Engineer: What is the starting design, and how does it sit? The binder is a nanobody, and the target a DUF6894 domain-containing protein from Alphaproteobacteria.

Target: MPHFYFHIFNDQDTIDREGLELPDFAAARKTAVSEARILAGESIRRGHLNLGHRIDIEDDAGKITPVAFRDAFTIEG

Starting nanobody: QVQLQESGGGLVQAGGSLRLSCAASGNIYGLIRMGWYRQAPGKEREFVAAILLSGVTDYADSVKGRFTISRDNAKNTVYLQMNSLKPEDTAVYYCASKDLDYWGQGTQVTVSS

Analyst: All structures here, and all gains and losses, are computational estimates rather than measurements. Numbering runs sequentially along each chain, with no antibody scheme.

In the binder's CDR2, Leu52, Leu53, Ser54 and Val56 lie along a target helix, around Glu35. In CDR1, Ile32 rests against target Ile8 and Leu39, while Arg33 forms a salt bridge with Glu18 in an acidic target loop. CDR3 meets that loop through Lys98 and Asp99. Each mutant is compared with the parent, the best design so far.

Engineer: Is Y29F/S54R/L100I predicted to make it a weaker binder?

Analyst: Yes, far weaker, with no reliable placement predicted. In the parent, Tyr29 touches target Glu42, Ser54 hydrogen-bonds to Glu35, and Leu100 grazes Thr14. Arginine may be too bulky beside the helix, but the three edits cannot be separated.

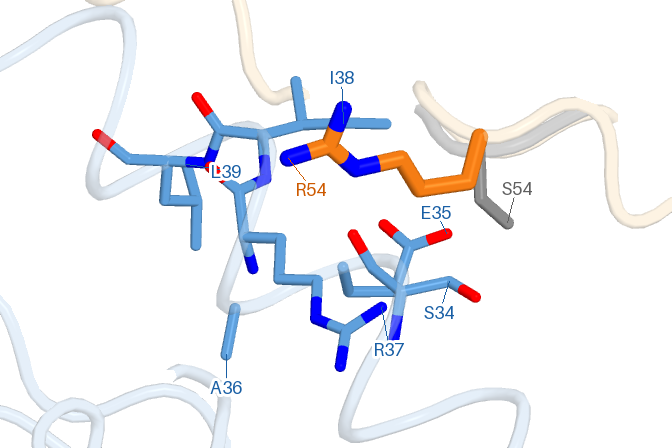
S54R laid onto the parent's pose near target Ser34 and Glu35, with the old side chain gray, the new orange and target residues blue. The close-ups each come from a single predicted structure, whose polar contacts are dashed; only those that persist from model to model count as bonds in the text.

Engineer: Does L53F undermine what the parent does well?

Analyst: Yes, severely, by prediction. Binder Leu53 nestles against target Ile38 and Leu39, and its backbone hydrogen-bonds to Glu35. The mutant has no dependable pose. Phenylalanine is also hydrophobic, so the ring's size or shape is the likely problem.

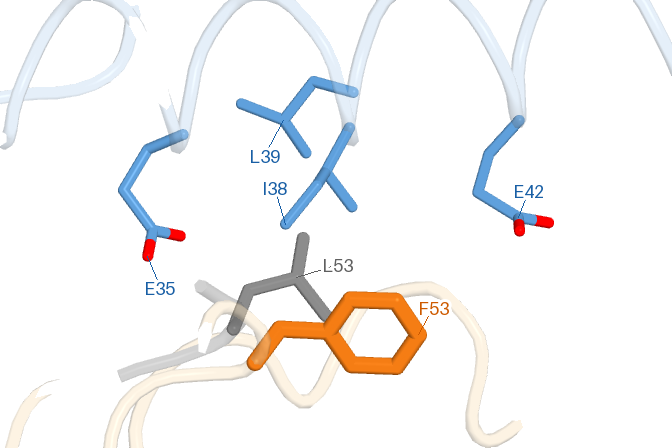
L53F beside target Glu35, Ile38 and Leu39.

Engineer: Could T57S cost the binder some grip?

Analyst: No, the predicted grip tightens greatly, and this becomes the parent. Either residue at this CDR2 position only brushes target Leu20, and binder Ser54 loses its packing against Glu35 while keeping its hydrogen bonds. The contacts don't explain the gain.

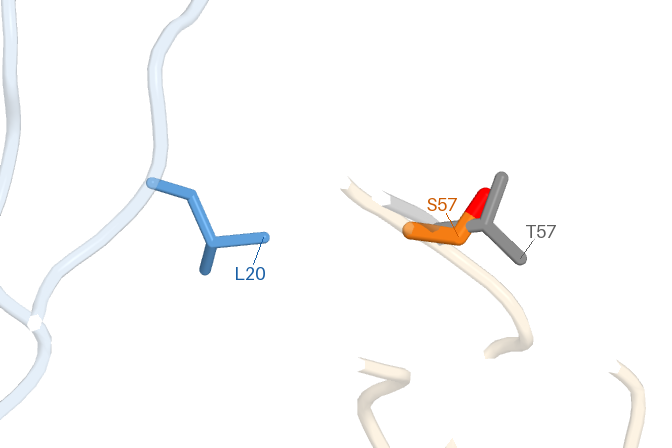
T57S beside target Leu20.

Engineer: What should I32E/R33K/S57Q do to complex formation?

Analyst: It is predicted to be strongly disfavoured, with no clear docking. Glu32 puts a charge where isoleucine met the target's nonpolar Ile8 and Leu39. Lys33 stays positive but lacks arginine's branched hydrogen-bonding group, and Gln57 enlarges a peripheral residue. Any of them could contribute.

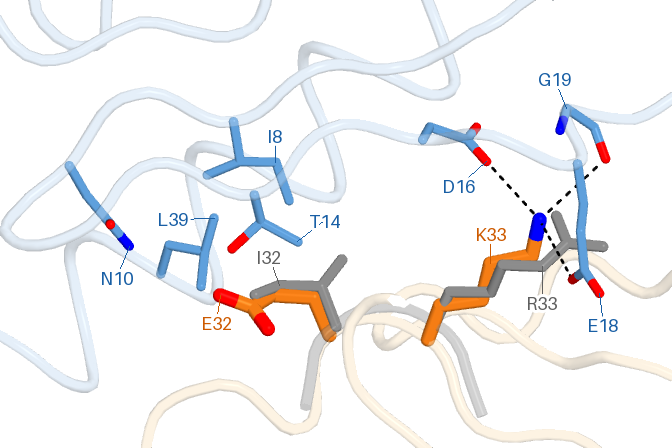
R33K and I32E near target Ile8, Glu18, Gly19 and Leu39.

Engineer: Would K98D be worth keeping?

Analyst: No, predicted binding declines sharply. The parent's Lys98 lies against target Glu18 and forms a salt bridge with it, whereas the mutant finds no convincing position. Aspartate probably turns that attraction into repulsion.

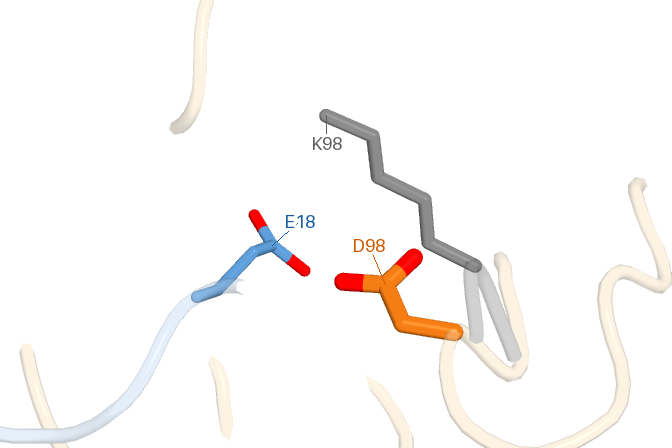
K98D laid onto the parent's pose beside target Glu18.

Engineer: Is S54L expected to weaken binding?

Analyst: Yes, the prediction is much weaker, and the pose changes. Binder Ser54 touches target Ser34 and hydrogen-bonds to Glu35 through both backbone and hydroxyl. Leucine keeps the backbone bond and contacts target Phe6 and Glu35, but this packing apparently cannot replace a small hydrogen-bond donor.

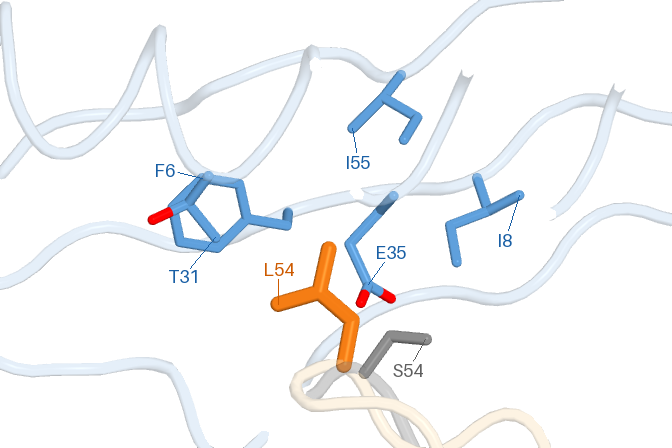
S54L near target Phe6 and Glu35, with the parent laid onto the new pose.

Engineer: Does V56T/D99N/L100G undermine the parent's strengths?

Analyst: No, it is predicted to build on them, and all three edits join T57S in the new parent. Thr56 keeps valine's contact with target Thr31, adds a hydrogen bond to it and reaches Leu22. Asn99 removes a negative charge near target Asp16 and Glu18, and hydrogen-bonds to the backbone of Ile15, Arg17 and Glu18, where aspartate bonded only to Arg17. Gly100 gives up marginal contacts.

Elsewhere, binder Ile28 gains target Glu42, binder Tyr29 shifts from Ile38 and Glu42 to Leu39, and binder Tyr37 loses its packing against Glu18. Less repulsion and added hydrogen bonds plausibly help, though no single edit can be credited.

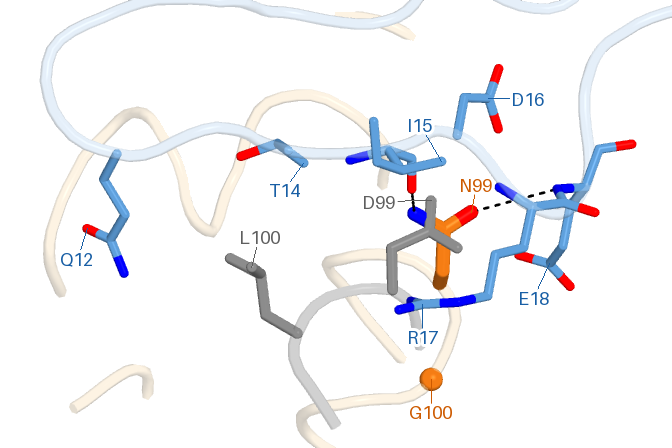
D99N and L100G along the target loop, including Thr14 through Glu18.

Engineer: Might T56R loosen the grip?

Analyst: Yes, the modelled grip loosens greatly. Arginine still contacts target Leu22 and hydrogen-bonds to Thr31, so local contacts don't explain it. Binder Asn99 does lose its bond to the target's Glu18 backbone, perhaps reflecting a small shift.

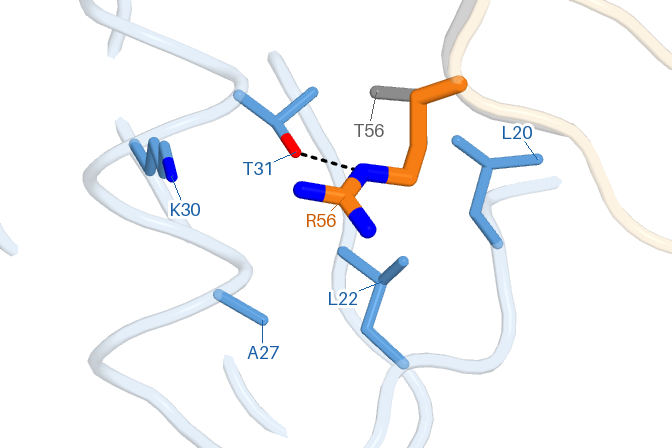
T56R near target Leu22, Lys30 and Thr31.

Engineer: How would L52T affect complex formation?

Analyst: It is predicted to be heavily disfavoured. Binder Leu52 lies against target Leu20 and Glu35, and the mutant has no trustworthy pose. Shorter, more polar threonine probably fills that space poorly.

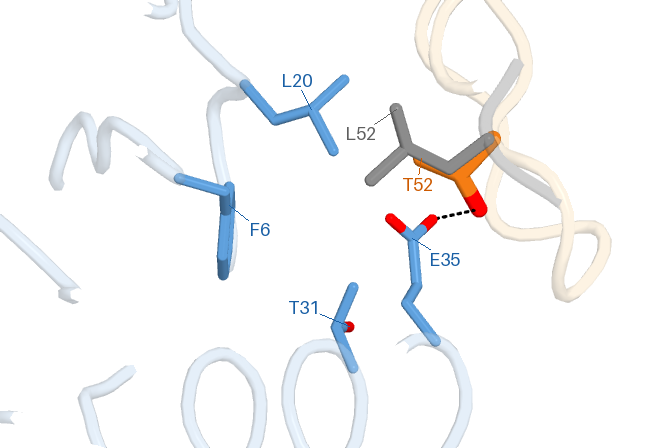
L52T near target Phe6, Leu20 and Glu35.

Engineer: If S54F were adopted, would it earn its place?

Analyst: No, computed binding falls steeply, leaving no well-defined complex. The edit removes the hydroxyl that bonds to target Glu35, and the ring probably crowds the helix around Ser34.

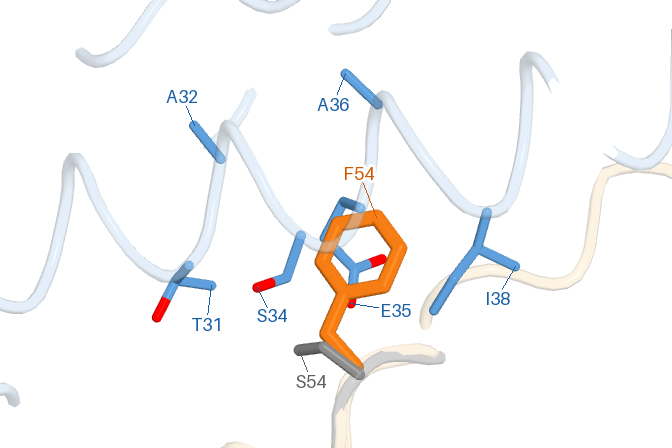
S54F laid onto the parent's pose near target Ser34, Glu35 and Ile38.

Engineer: Does D58E make for weaker predicted binding?

Analyst: Yes, far weaker in the model. Asp58, in CDR2, touches target Leu20 and Glu21 and hydrogen-bonds to the Glu21 backbone. Glutamate loses both the packing and the bond with Glu21 while staying near its negative charge. One extra methylene seems to spoil the geometry without relieving the repulsion.

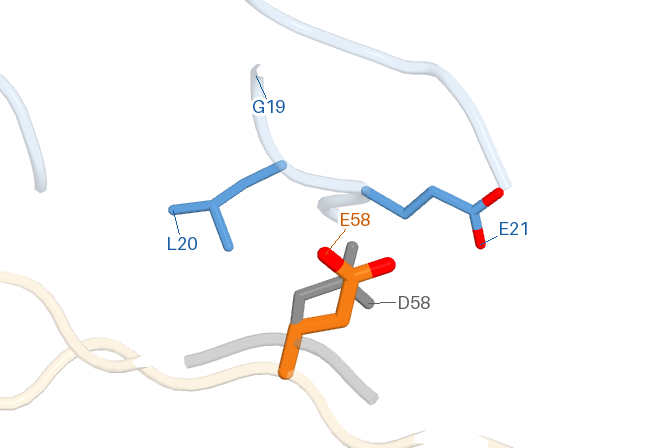
D58E beside target Gly19, Leu20 and Glu21.

Engineer: Does S54Y undercut the parent?

Analyst: Yes, the predicted loss is large. Tyrosine contacts target Leu39, but serine's packing against Ser34 and Glu35 disappears, along with its hydrogen bonds. A hydroxyl apparently needs a short side chain to be useful here.

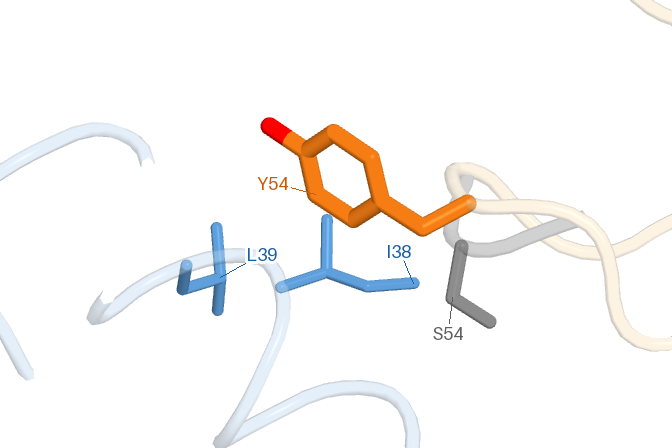
S54Y near target Ile38 and Leu39, with the parent laid onto the new pose.

Engineer: Could R33G cost some hold on the target?

Analyst: Yes, the expected hold is much looser. Glycine loses arginine's salt bridge to target Glu18 and its hydrogen bond to the Gly19 backbone. Neighbouring contacts rearrange, including a new backbone bond from binder Gly30 to target Thr14, but evidently don't compensate.

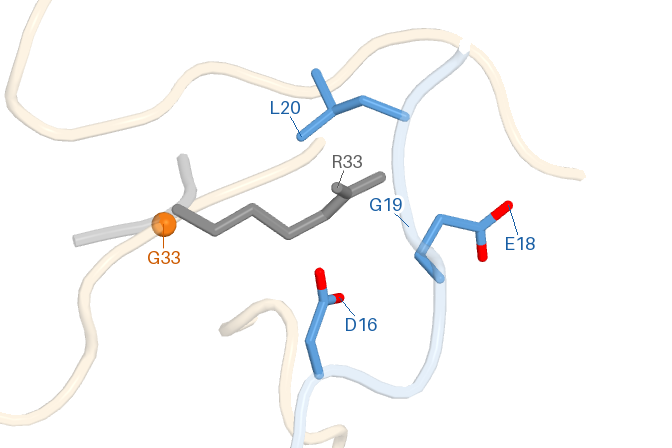
R33G near target Asp16, Glu18 and Gly19.

Engineer: What is the prediction for complex formation with R33L?

Analyst: It is computed to be strongly disfavoured, with no reliable placement. Leucine offers bulk, but its side chain can neither pair with target Glu18 nor bond to Gly19, suggesting that arginine's polar end is what matters.

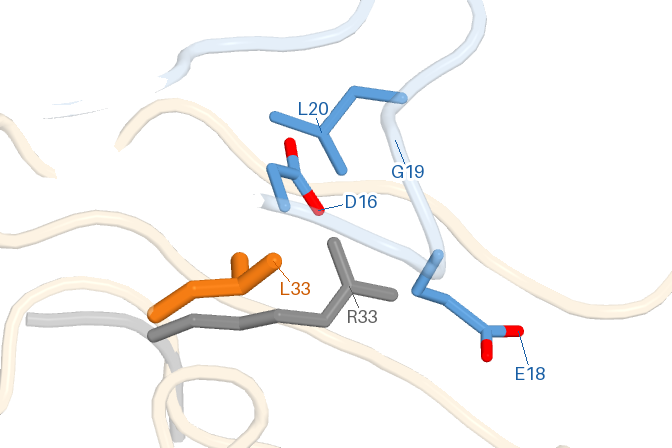
R33L near target Glu18, Gly19 and Leu20.

Engineer: Would I28T/I32L/D58S be worth adopting?

Analyst: No, predicted binding declines. In CDR1, Thr28 loses isoleucine's contacts with target Leu39 and Glu42, while Leu32 preserves those with Ile8 and Leu39. Ser58 sheds the charge near target Glu21, but also the bond to its backbone. Other contacts shift, with binder Tyr29 moving to target Arg46. The losses at 28 and 58 are plausible causes, though neither is isolated.

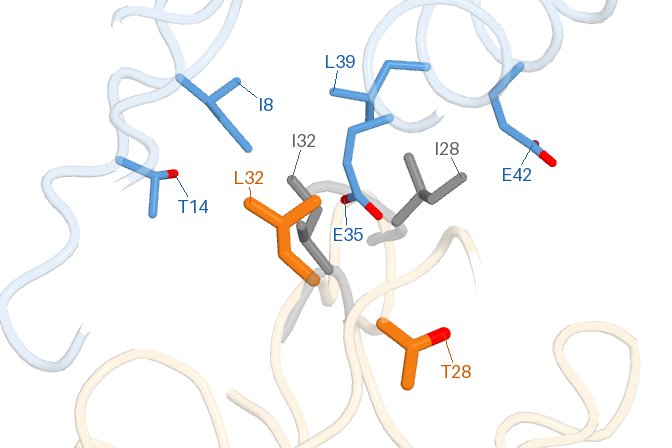
I32L and I28T near target Ile8, Leu39 and Glu42.

Engineer: Is I28E/T56Q/N99K expected to give a weaker binder?

Analyst: Yes, much weaker by prediction, with no settled pose. Glu28 puts a charge near target Leu39 and Glu42, Gln56 lengthens the partner of Thr31, and Lys99 removes the amide that bonds to the loop's backbone. Blame can't be divided, but positive charge beside the acidic loop doesn't rescue this combination.

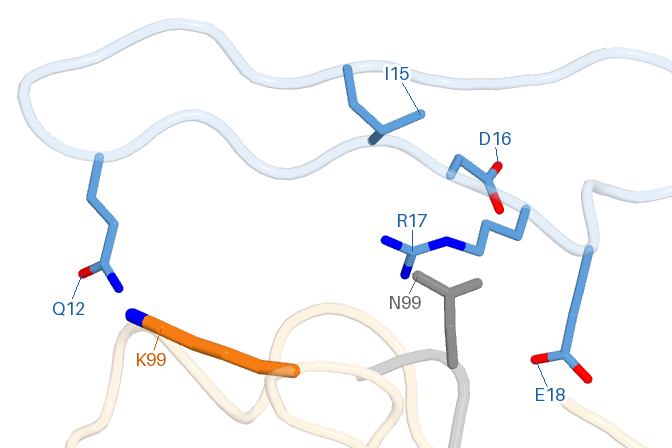
N99K laid onto the parent's pose near target Ile15 through Glu18.

Engineer: Does L52F undermine what the parent achieves?

Analyst: Yes, greatly, according to the prediction. Phenylalanine keeps leucine's contacts with target Leu20 and Glu35 and adds Phe6, while binder Asn99 loses its bond to the Glu18 backbone. The ring may nudge the interface out of alignment, though the contacts hardly explain so large a loss.

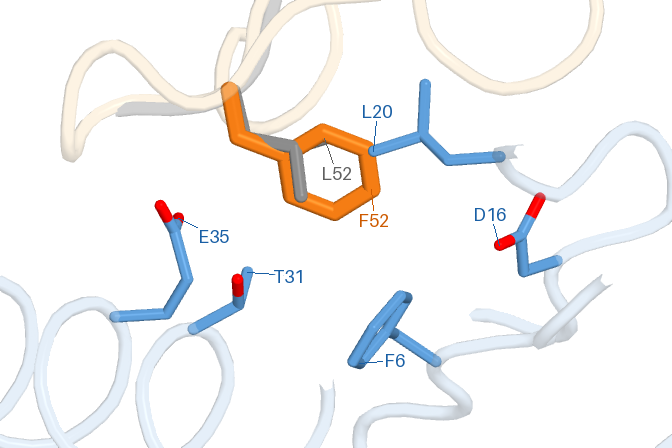
L52F near target Phe6, Leu20 and Glu35.

Engineer: Which design comes out best overall?

Analyst: The one carrying V56T/T57S/D99N/L100G. It is predicted to bind far better than the start, with a confidently modelled interface.

Final nanobody: QVQLQESGGGLVQAGGSLRLSCAASGNIYGLIRMGWYRQAPGKEREFVAAILLSGTSDYADSVKGRFTISRDNAKNTVYLQMNSLKPEDTAVYYCASKNGDYWGQGTQVTVSS

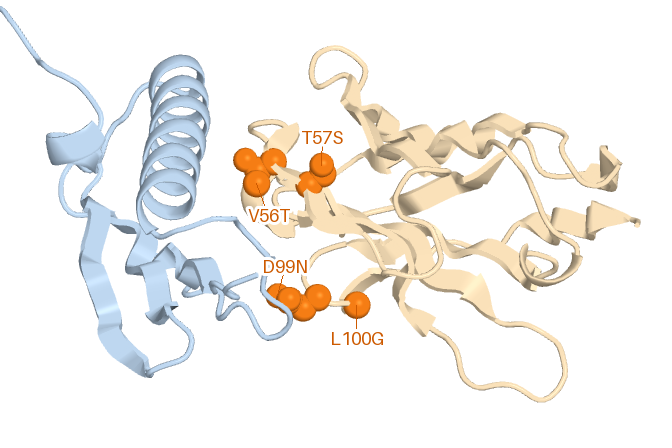
The final complex, with the target pale blue, the binder pale orange and side chains that differ from the start as orange spheres.

Engineer: So what does this target want from a binder?

Analyst: Along the target helix and nearby nonpolar residues, the predictions favour aliphatic side chains, as in binder Ile28, Ile32, Leu52 and Leu53. They also favour small hydroxyl residues, with Ser54 facing target Glu35 and Thr56 facing Thr31. Serine is preferred at binder position 57, for unclear reasons.

At the acidic loop, they favour binder Arg33 paired with target Glu18, and short polar side chains, Asp58 and Asn99, that bond to the target's backbone. Lysine is preferred over aspartate at binder position 98, although in the final design it rests against target Thr14.

They argue against bulk at binder position 54, phenylalanine at 52 or 53, threonine at 52, longer side chains at 56 or 58, and replacing Arg33. On this surface, predicted binding seems to depend as much on side-chain length and shape as on charge or hydrophobicity.